# A helical minibinder against a grass BLOC-1 subunit 7

## The starting interface

The starting design was a 69-residue minibinder whose two helices lay along a largely helical site on the target, biogenesis of lysosome-related organelles complex 1 subunit 7 from Poaceae.

Target sequence: MGPSVMDGADLPSSSAAAGDRRPESAGHGSGAEDERAAYPPERCEALAAAIAGVLGGALREHEARAAATARSQDEVAAAIDRLNRELDRLLENAPSLVIMQHSARISTIRKRISALNMLLKSIQRRIDNIDRVISTGLTSDHSSPVQSQSLKPK

Starting binder: MDEKLIKEIIKQLRRIVDGLKEMREVLKSNNLSDDEKFKKIEKILDKIEESVKILDELVEKLEKAIKKS

Here is the predicted structure of the unmutated complex.
Amino acid sequence: MGPSVMDGADLPSSSAAAGDRRPESAGHGSGAEDERAAYPPERCEALAAAIAGVLGGALREHEARAAATARSQDEVAAAIDRLNRELDRLLENAPSLVIMQHSARISTIRKRISALNMLLKSIQRRIDNIDRVISTGLTSDHSSPVQSQSLKPK
Amino acid sequence: MDEKLIKEIIKQLRRIVDGLKEMREVLKSNNLSDDEKFKKIEKILDKIEESVKILDELVEKLEKAIKKS
């Protein structure tokens, strides 16, 4: 009766006992081998843990990649801002003759920079959306293969 | 997933940042005439525009890959 069966073994142990048993009093449980037979629940728990480990790794890798792309996008935005400020400083300090000699060229350069900025912001929104879709899939959509197999008979 | 596509995207973003920084350094230079500065800026813009085109294509490929999975 000491084993895990038990009414009394409603075992809080299963709630507090790791895997369980109640003999928690046996923290080091010395040889208190798992009296839970290789019952489907234990096998399901091992499979679930393995799947969670794989998904946790994939999520961490995605988060690292998303952070790297976000830093790169922030650097692009900051670089464009600094470039525009330096161009403004050039125009503020340049003699009027220089501005007149190059006015069309300067105007075209500003338009090209502005067009680049718009394209890069659009691309940034698309990358952010991709990151969101992947994150959502990693946290909600990748269900265990066991579920897929369960649904197969339908 | 297409980790290669993501790495290429980051590579193109870095190239764009480097080009933008290079243009700013050209604007700050005391060694170049204004004509030389604008010529260099125009050439650097050509390279950046090419990188943005590549980046757009990479992002499109990644979007398609995600939709298929």

Binder helix 1 packed along the target from Arg65 to Leu87. Helix 2 ran from target Val98 to Ile134, presenting a hydrophobic stripe bordered by acidic side chains that paired with target Arg105, Arg112 and Arg126.

All structures and binding effects described here were computed, and none was measured. Each candidate was made by editing the working design, meaning the best binder so far, and was compared with it. Residues belong to the binder unless assigned to the target.

## Helix 1 beside target Ser72 and Glu75

Introducing asparagine in place of Leu13 left predicted binding intact. The leucine had rested on target Ser72, while the amide hydrogen-bonded to target Ser72 and Gln73 and also touched Val76. This partly polar patch seemed to accept either chemistry, and the leucine stayed.

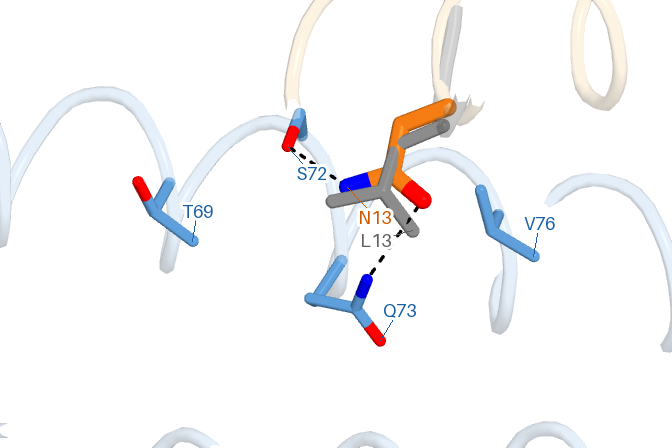
Asparagine (new, orange) in place of Leu13 (old, gray), with target Ser72, Gln73 and Val76 in blue. These views use one predicted model apiece and draw its polar contacts as dashes; the text counts only contacts that most of the models share.

With asparagine installed in place of Arg14, the candidate was modelled as an equivalent binder. Both side chains only grazed target Ser72, and the asparagine also brushed target Glu75, so little was probably at stake. The edit was not kept.

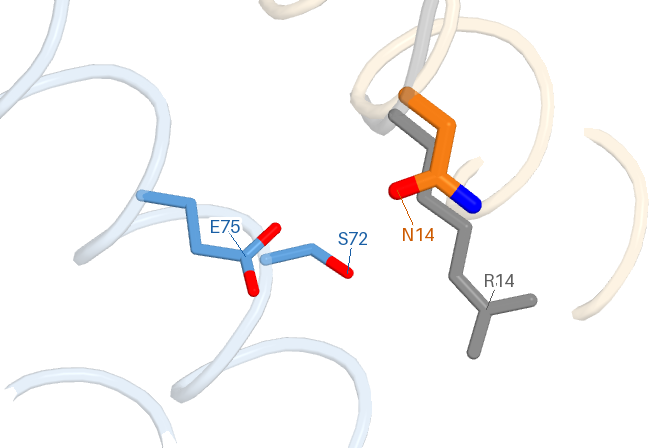
Asparagine in place of Arg14, near target Ser72 and Glu75.

Lysine in place of Val17 was modelled next and appeared to enhance binding. The valine had packed against target Glu75 and Val76. The lysine still lay against the glutamate and added a salt bridge to it, while Leu13 took up target Val76. Charge pairing plausibly explained the gain, and this candidate became the working design.

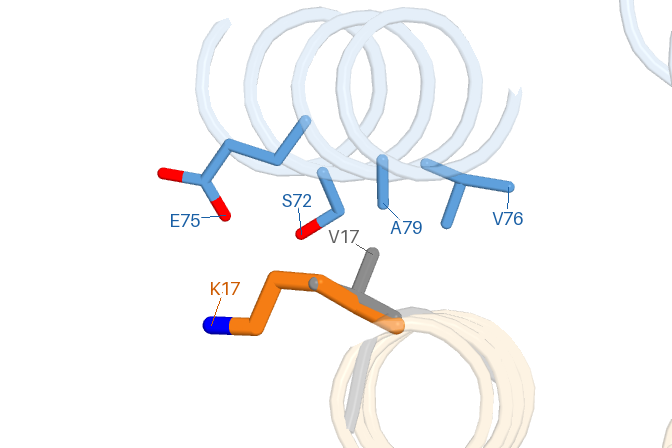
Lysine in place of Val17, with target Glu75 and Val76.

## The surfaces around target Arg105 and Arg82

Glutamate in place of Asp35 appeared to compromise predicted binding and was dropped. Either acid formed a salt bridge with target Arg105, so the local contacts did not explain the loss. Elsewhere, Arg24 came near target Arg82, a possible source of repulsion.

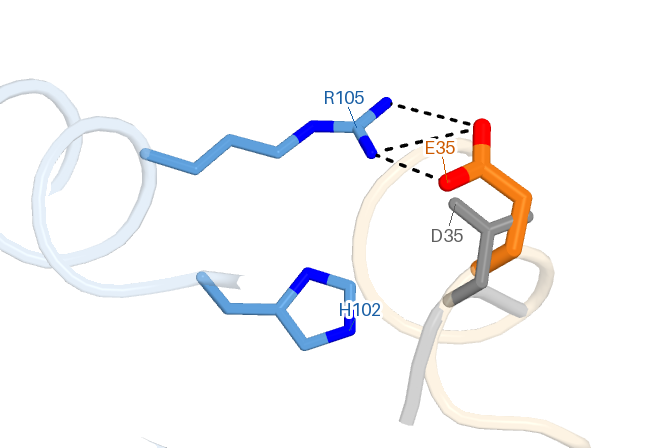
Glutamate in place of Asp35, beside target His102 and Arg105.

With glutamine in place of Lys17, arginine in place of Lys39, arginine in place of Leu45 and phenylalanine in place of Ile66, predicted binding came out far weaker. The candidate could not be placed reliably on the target. Leu45 had packed against target Ile109 and Arg112, probably poor surroundings for a positive charge, but no single edit could be blamed.

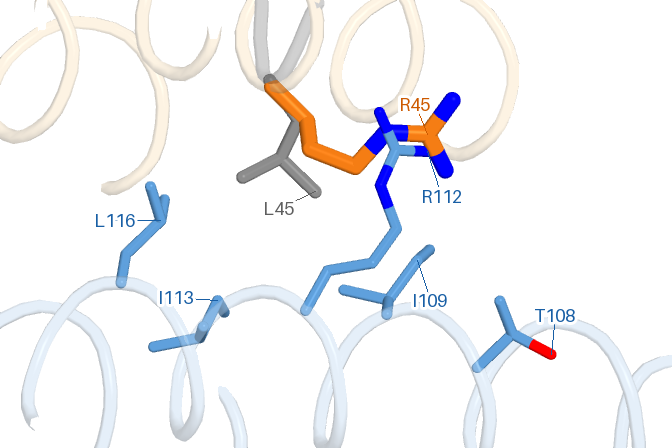
Arginine in place of Leu45, laid onto the earlier design's pose, with target Ile109, Arg112 and Ile113.

Incorporating aspartate in place of Arg24 reduced predicted affinity. The arginine had lain against target Arg82 and Glu86. The aspartate formed a salt bridge with target Arg82, but the binder shifted, with Ile10 leaving target Ala68 and Thr69 and Leu13 leaving target Ser72. The lost packing may have outweighed the new bridge.

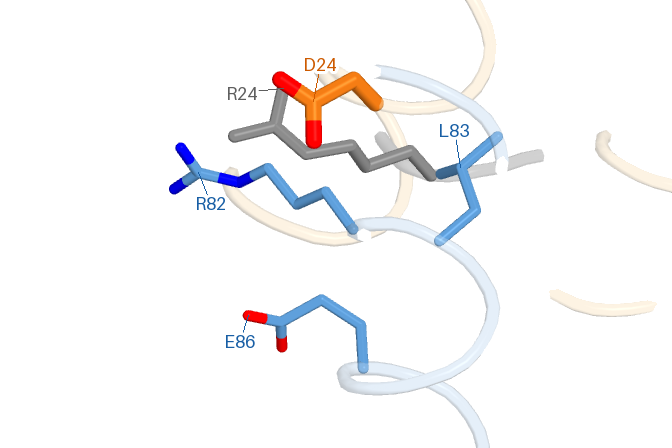
Aspartate in place of Arg24, with target Arg82, Leu83 and Glu86.

Introducing lysine in place of Glu3, glutamate in place of Lys28, leucine in place of Asp35 and glutamine in place of Glu42 lowered predicted binding sharply. Both salt bridges to target Arg105 vanished, positions 3 and 28 held no lasting contact, and helix 1 lost packing as the binder moved. Removing both acidic partners of that arginine was a plausible cause, though it was not tested alone.

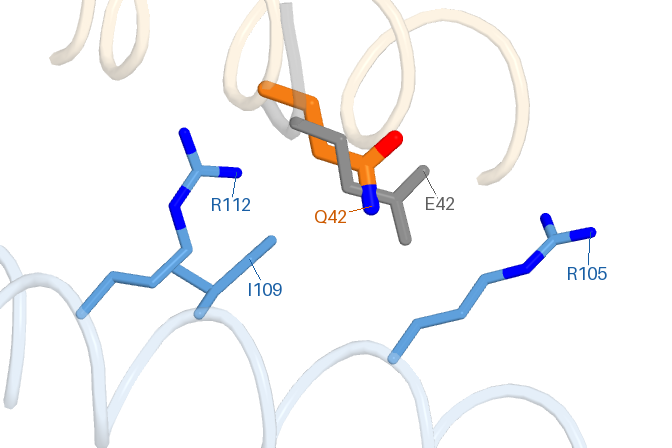
Glutamine in place of Glu42, with target Arg105, Ile109 and Arg112.

With aspartate installed in place of Lys21, the candidate was predicted to be a superior binder. The lysine had had no stable partner, whereas the aspartate paired with target Arg82, and Met23 reached target Ile113. Lys17 lost its bridge to target Glu75 and, like Arg24, sat near target Arg82. An acid probably suited this cluster of positive charges, and the edit was carried forward.

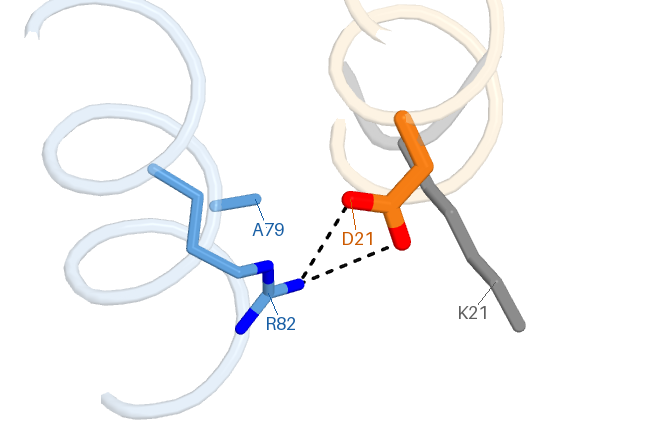
Aspartate in place of Lys21, beside target Ala79 and Arg82.

Alanine in place of Arg24, when modelled, appeared to leave binding unaffected and was not adopted. It kept contact with target Leu83 but gave up target Arg82 and Glu86. Relief from charge repulsion may have offset the lost packing.

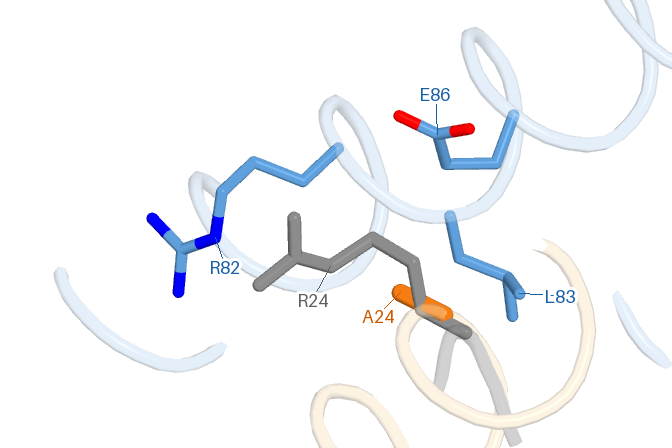
Alanine in place of Arg24, with target Arg82, Leu83 and Glu86.

Valine in place of Lys39 appeared neutral in the prediction. Either residue only skimmed target Arg105, suggesting a peripheral position, and the lysine remained.

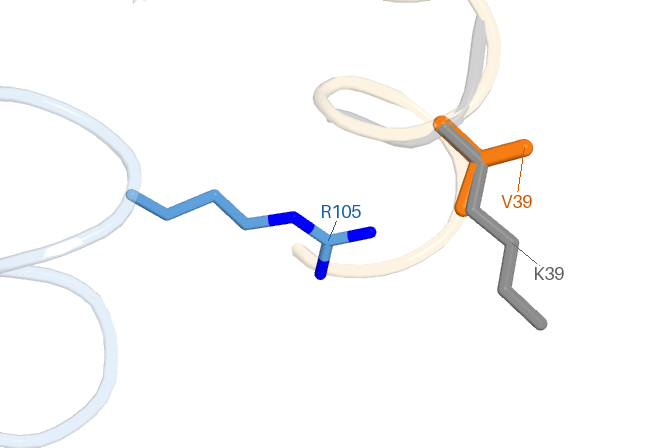
Valine in place of Lys39, near target Arg105.

With leucine in place of Asp21, computed binding came out weaker than for the working design. The bridge to target Arg82 gave way to a glancing contact with target Ala79, and Met23 and Arg24 lost some packing. Lys17 regained its bridge to target Glu75, apparently without making up the difference.

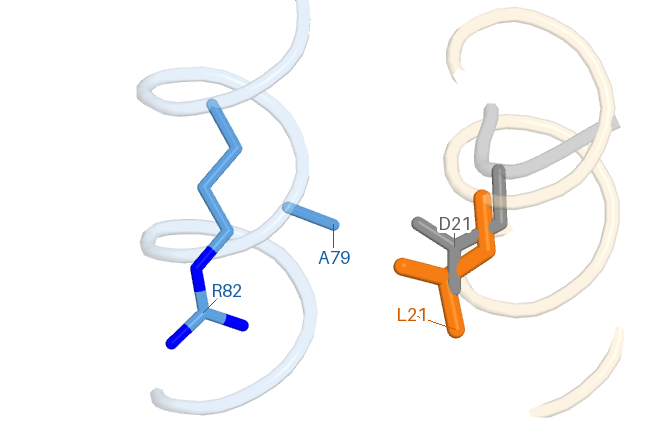
Leucine in place of Asp21, beside target Ala79 and Arg82.

Incorporating tyrosine in place of Arg24, glutamate in place of Asp35, and glutamine in place of both Glu42 and Glu60 reduced expected affinity. Tyr24 still lay against target Arg82 and Glu86, Glu35 kept the bridge to target Arg105, and position 60 stayed marginal. Gln42 lost the glutamate's hold on target Arg105 and Ile109. That may have contributed, although the Asp35 edit had already been unfavorable alone.

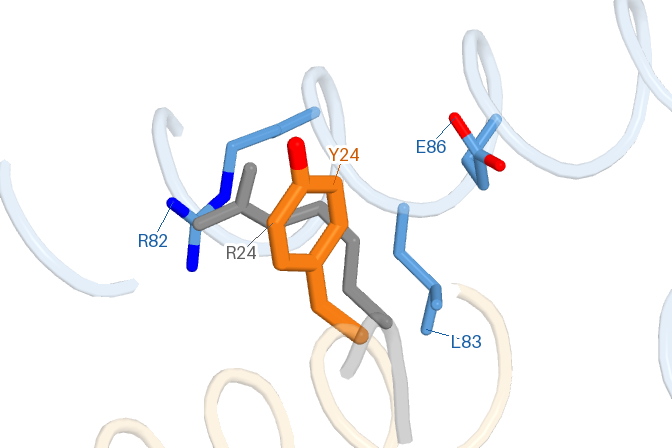
Tyrosine in place of Arg24, with target Arg82, Leu83 and Glu86.

## The target loop and its flanking helices

Introducing tyrosine in place of both Ile6 and Asp34, isoleucine in place of Leu27 and glutamine in place of Glu60 raised predicted binding. Where Ile6 had made only faint contact, Tyr6 packed against target Arg65 and hydrogen-bonded to target Asp131. Position 34 exchanged target His102 for target Leu90, Val98 and the loop residues Ala94 and Pro95, a nonpolar surface likely to suit an aromatic ring. Ile27 added target Leu90 to its contacts, while Gln60 remained peripheral. All four edits entered the working design, with their separate contributions unresolved.

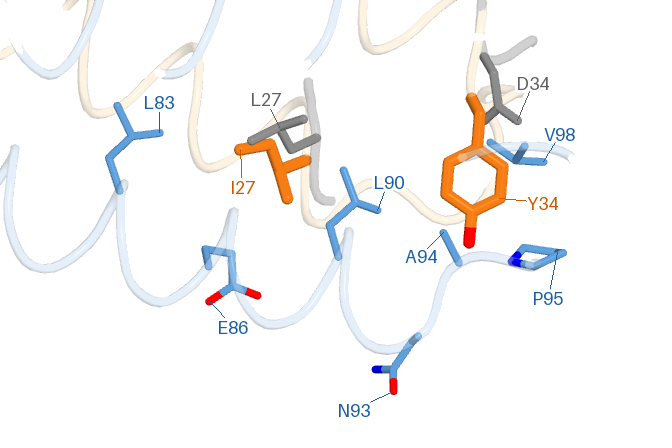
Isoleucine in place of Leu27 and tyrosine in place of Asp34, with target Leu90, Ala94, Pro95 and Val98.

With leucine installed in place of Glu49, the binder was predicted to be equivalent. The glutamate's bridge to target Arg112 and packing against target Leu116 disappeared, and Val52 lost contacts too. The bridge therefore seemed dispensable, perhaps because Asp46 also paired with that arginine. The glutamate was retained.

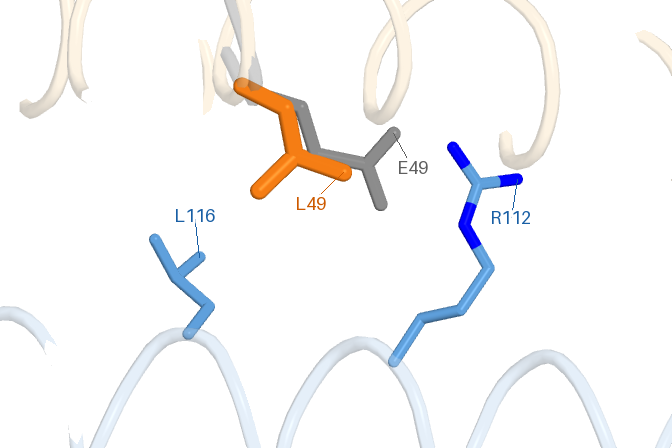
Leucine in place of Glu49, with target Arg112 and Leu116.

The next model carried asparagine in place of Lys28, and binding appeared unaffected. A hydrogen bond replaced packing against target Glu86. Arg24 gained a bridge to that glutamate while Asp21 lost its bridge to target Arg82, possibly an even trade. The edit was set aside.

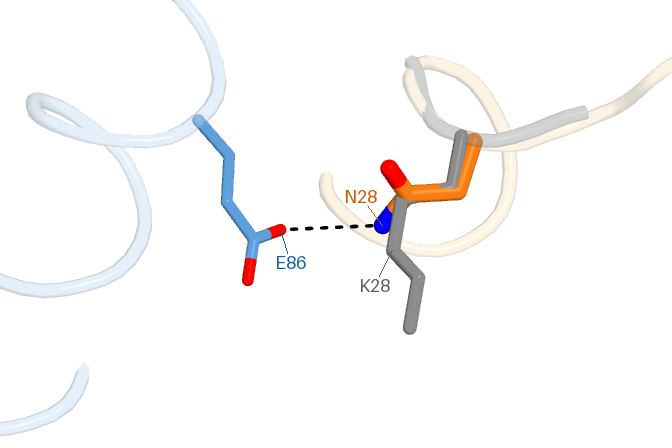
Asparagine in place of Lys28, beside target Glu86.

## The hydrophobic faces and their borders

Leucine in place of Ile10, histidine in place of Leu20, glutamine in place of Ile27 and alanine in place of Lys37 together appeared to compromise predicted binding severely. The binder shifted, and positions 10, 20 and 27 all disengaged, while position 37 remained marginal. Leu20 had covered target Ala79 and Ile80, and Ile27 target Leu87 and Leu90. Polar replacements probably suited these nonpolar surfaces poorly, although neither was tested alone.

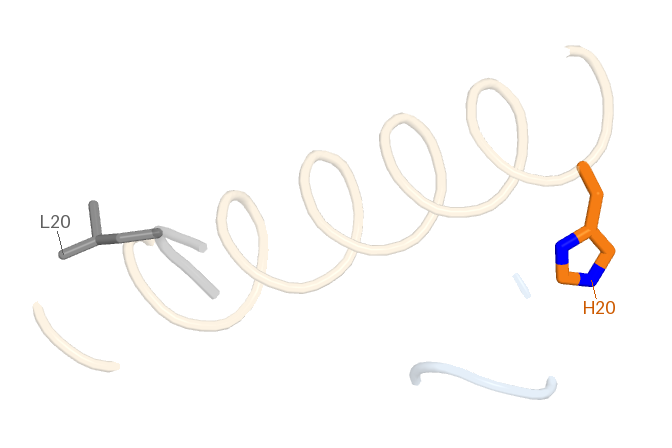
Histidine in place of Leu20, with the old binder laid onto the new pose and no target residue near enough to draw.

With isoleucine in place of both Asp2 and Val59, glutamate in place of Lys39 and aspartate in place of Glu49, predicted binding came out about equal to that of the working design. Ile2 settled against target Ile134, and Ile59 added target Ile123. Asp49 kept the bridge to target Arg112 but left target Leu116, Val52 lost packing, and position 39 stayed peripheral. Gains and losses may have cancelled, and no edit was kept.

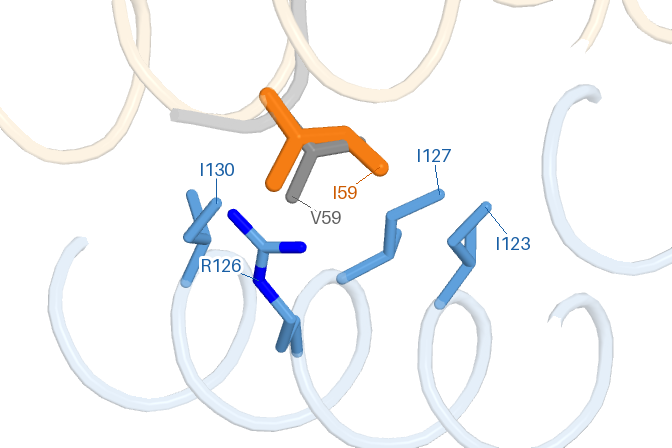
Isoleucine in place of Val59, with target Ile123, Arg126 and Ile127.

Incorporating alanine in place of Arg24, tyrosine in place of Asp35, threonine in place of Asp46 and leucine in place of Ile48 did not appreciably alter predicted affinity. Salt bridges gave way to Tyr35 packing against target Arg105 and Thr46 hydrogen-bonding to target Arg112, perhaps tolerably because each arginine kept another acidic partner. Ala24 still touched target Leu83, and Leu48 target Leu116. The working design stood.

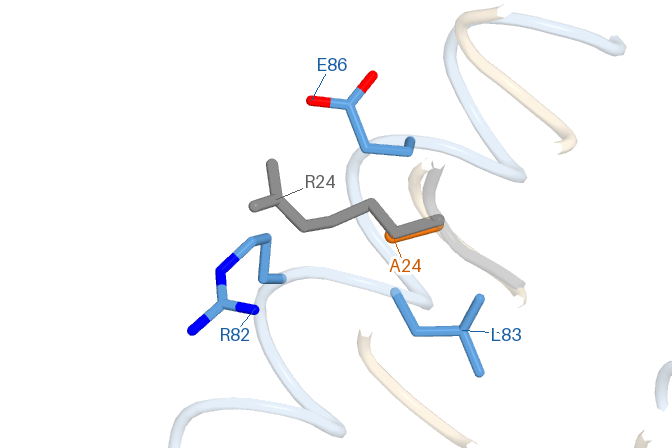
Alanine in place of Arg24 in the combined candidate, with target Arg82, Leu83 and Glu86.

Introducing valine in place of Tyr6, lysine in place of Leu13, and alanine in place of both Glu49 and Val52 left predicted binding intact. Val6 kept target Arg65 but lacked the hydrogen bond to target Asp131, and the alanines surrendered most contact around target Leu116. Lys13 hydrogen-bonded to target Gln73 and Gln124, which may have compensated. These edits were not adopted.

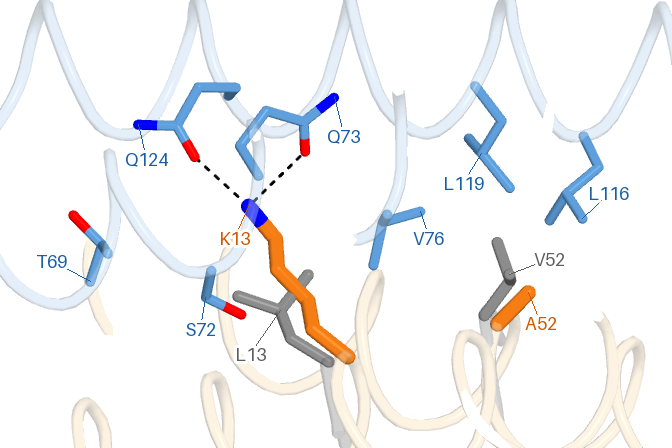
Lysine in place of Leu13 and alanine in place of Val52, with target Gln73, Leu116, Leu119 and Gln124.

## The interface as a whole

The best design overall carried Tyr6, Lys17, Asp21, Ile27, Tyr34 and Gln60. It was predicted to bind far better than the starting design, with a confidently modelled interface.

Final binder: MDEKLYKEIIKQLRRIKDGLDEMREVIKSNNLSYDEKFKKIEKILDKIEESVKILDELVQKLEKAIKKS

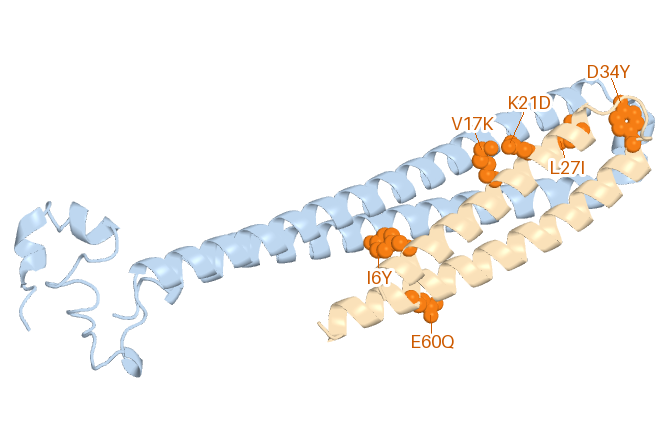
The final complex, with the target pale blue, the binder pale orange and side chains that differ from the start as orange spheres.

The predictions favored a hydrophobic face bordered by matching charges. Ile10, Leu20 and Ile27 supplied nonpolar packing on helix 1, as did Phe38, Leu45, Val59 and Ile66 on helix 2, although none was tested singly. Single edits supported lysine at position 17 beside target Glu75, aspartate at 21 beside target Arg82, and aspartate over glutamate at 35. Grouped edits suggested an aromatic ring at 34 against the target loop and an acid at 42 for target Arg105. Positions 13, 14, 28, 39 and 49 each tolerated a change of side chain.

The predictions disfavored leucine or lysine at 21, along with combinations that put polar or charged residues at 20, 27 or 45 or removed both acids from target Arg105. Position 24 accepted alanine but not aspartate, whose new salt bridge came with a shifted binder and lost packing along helix 1.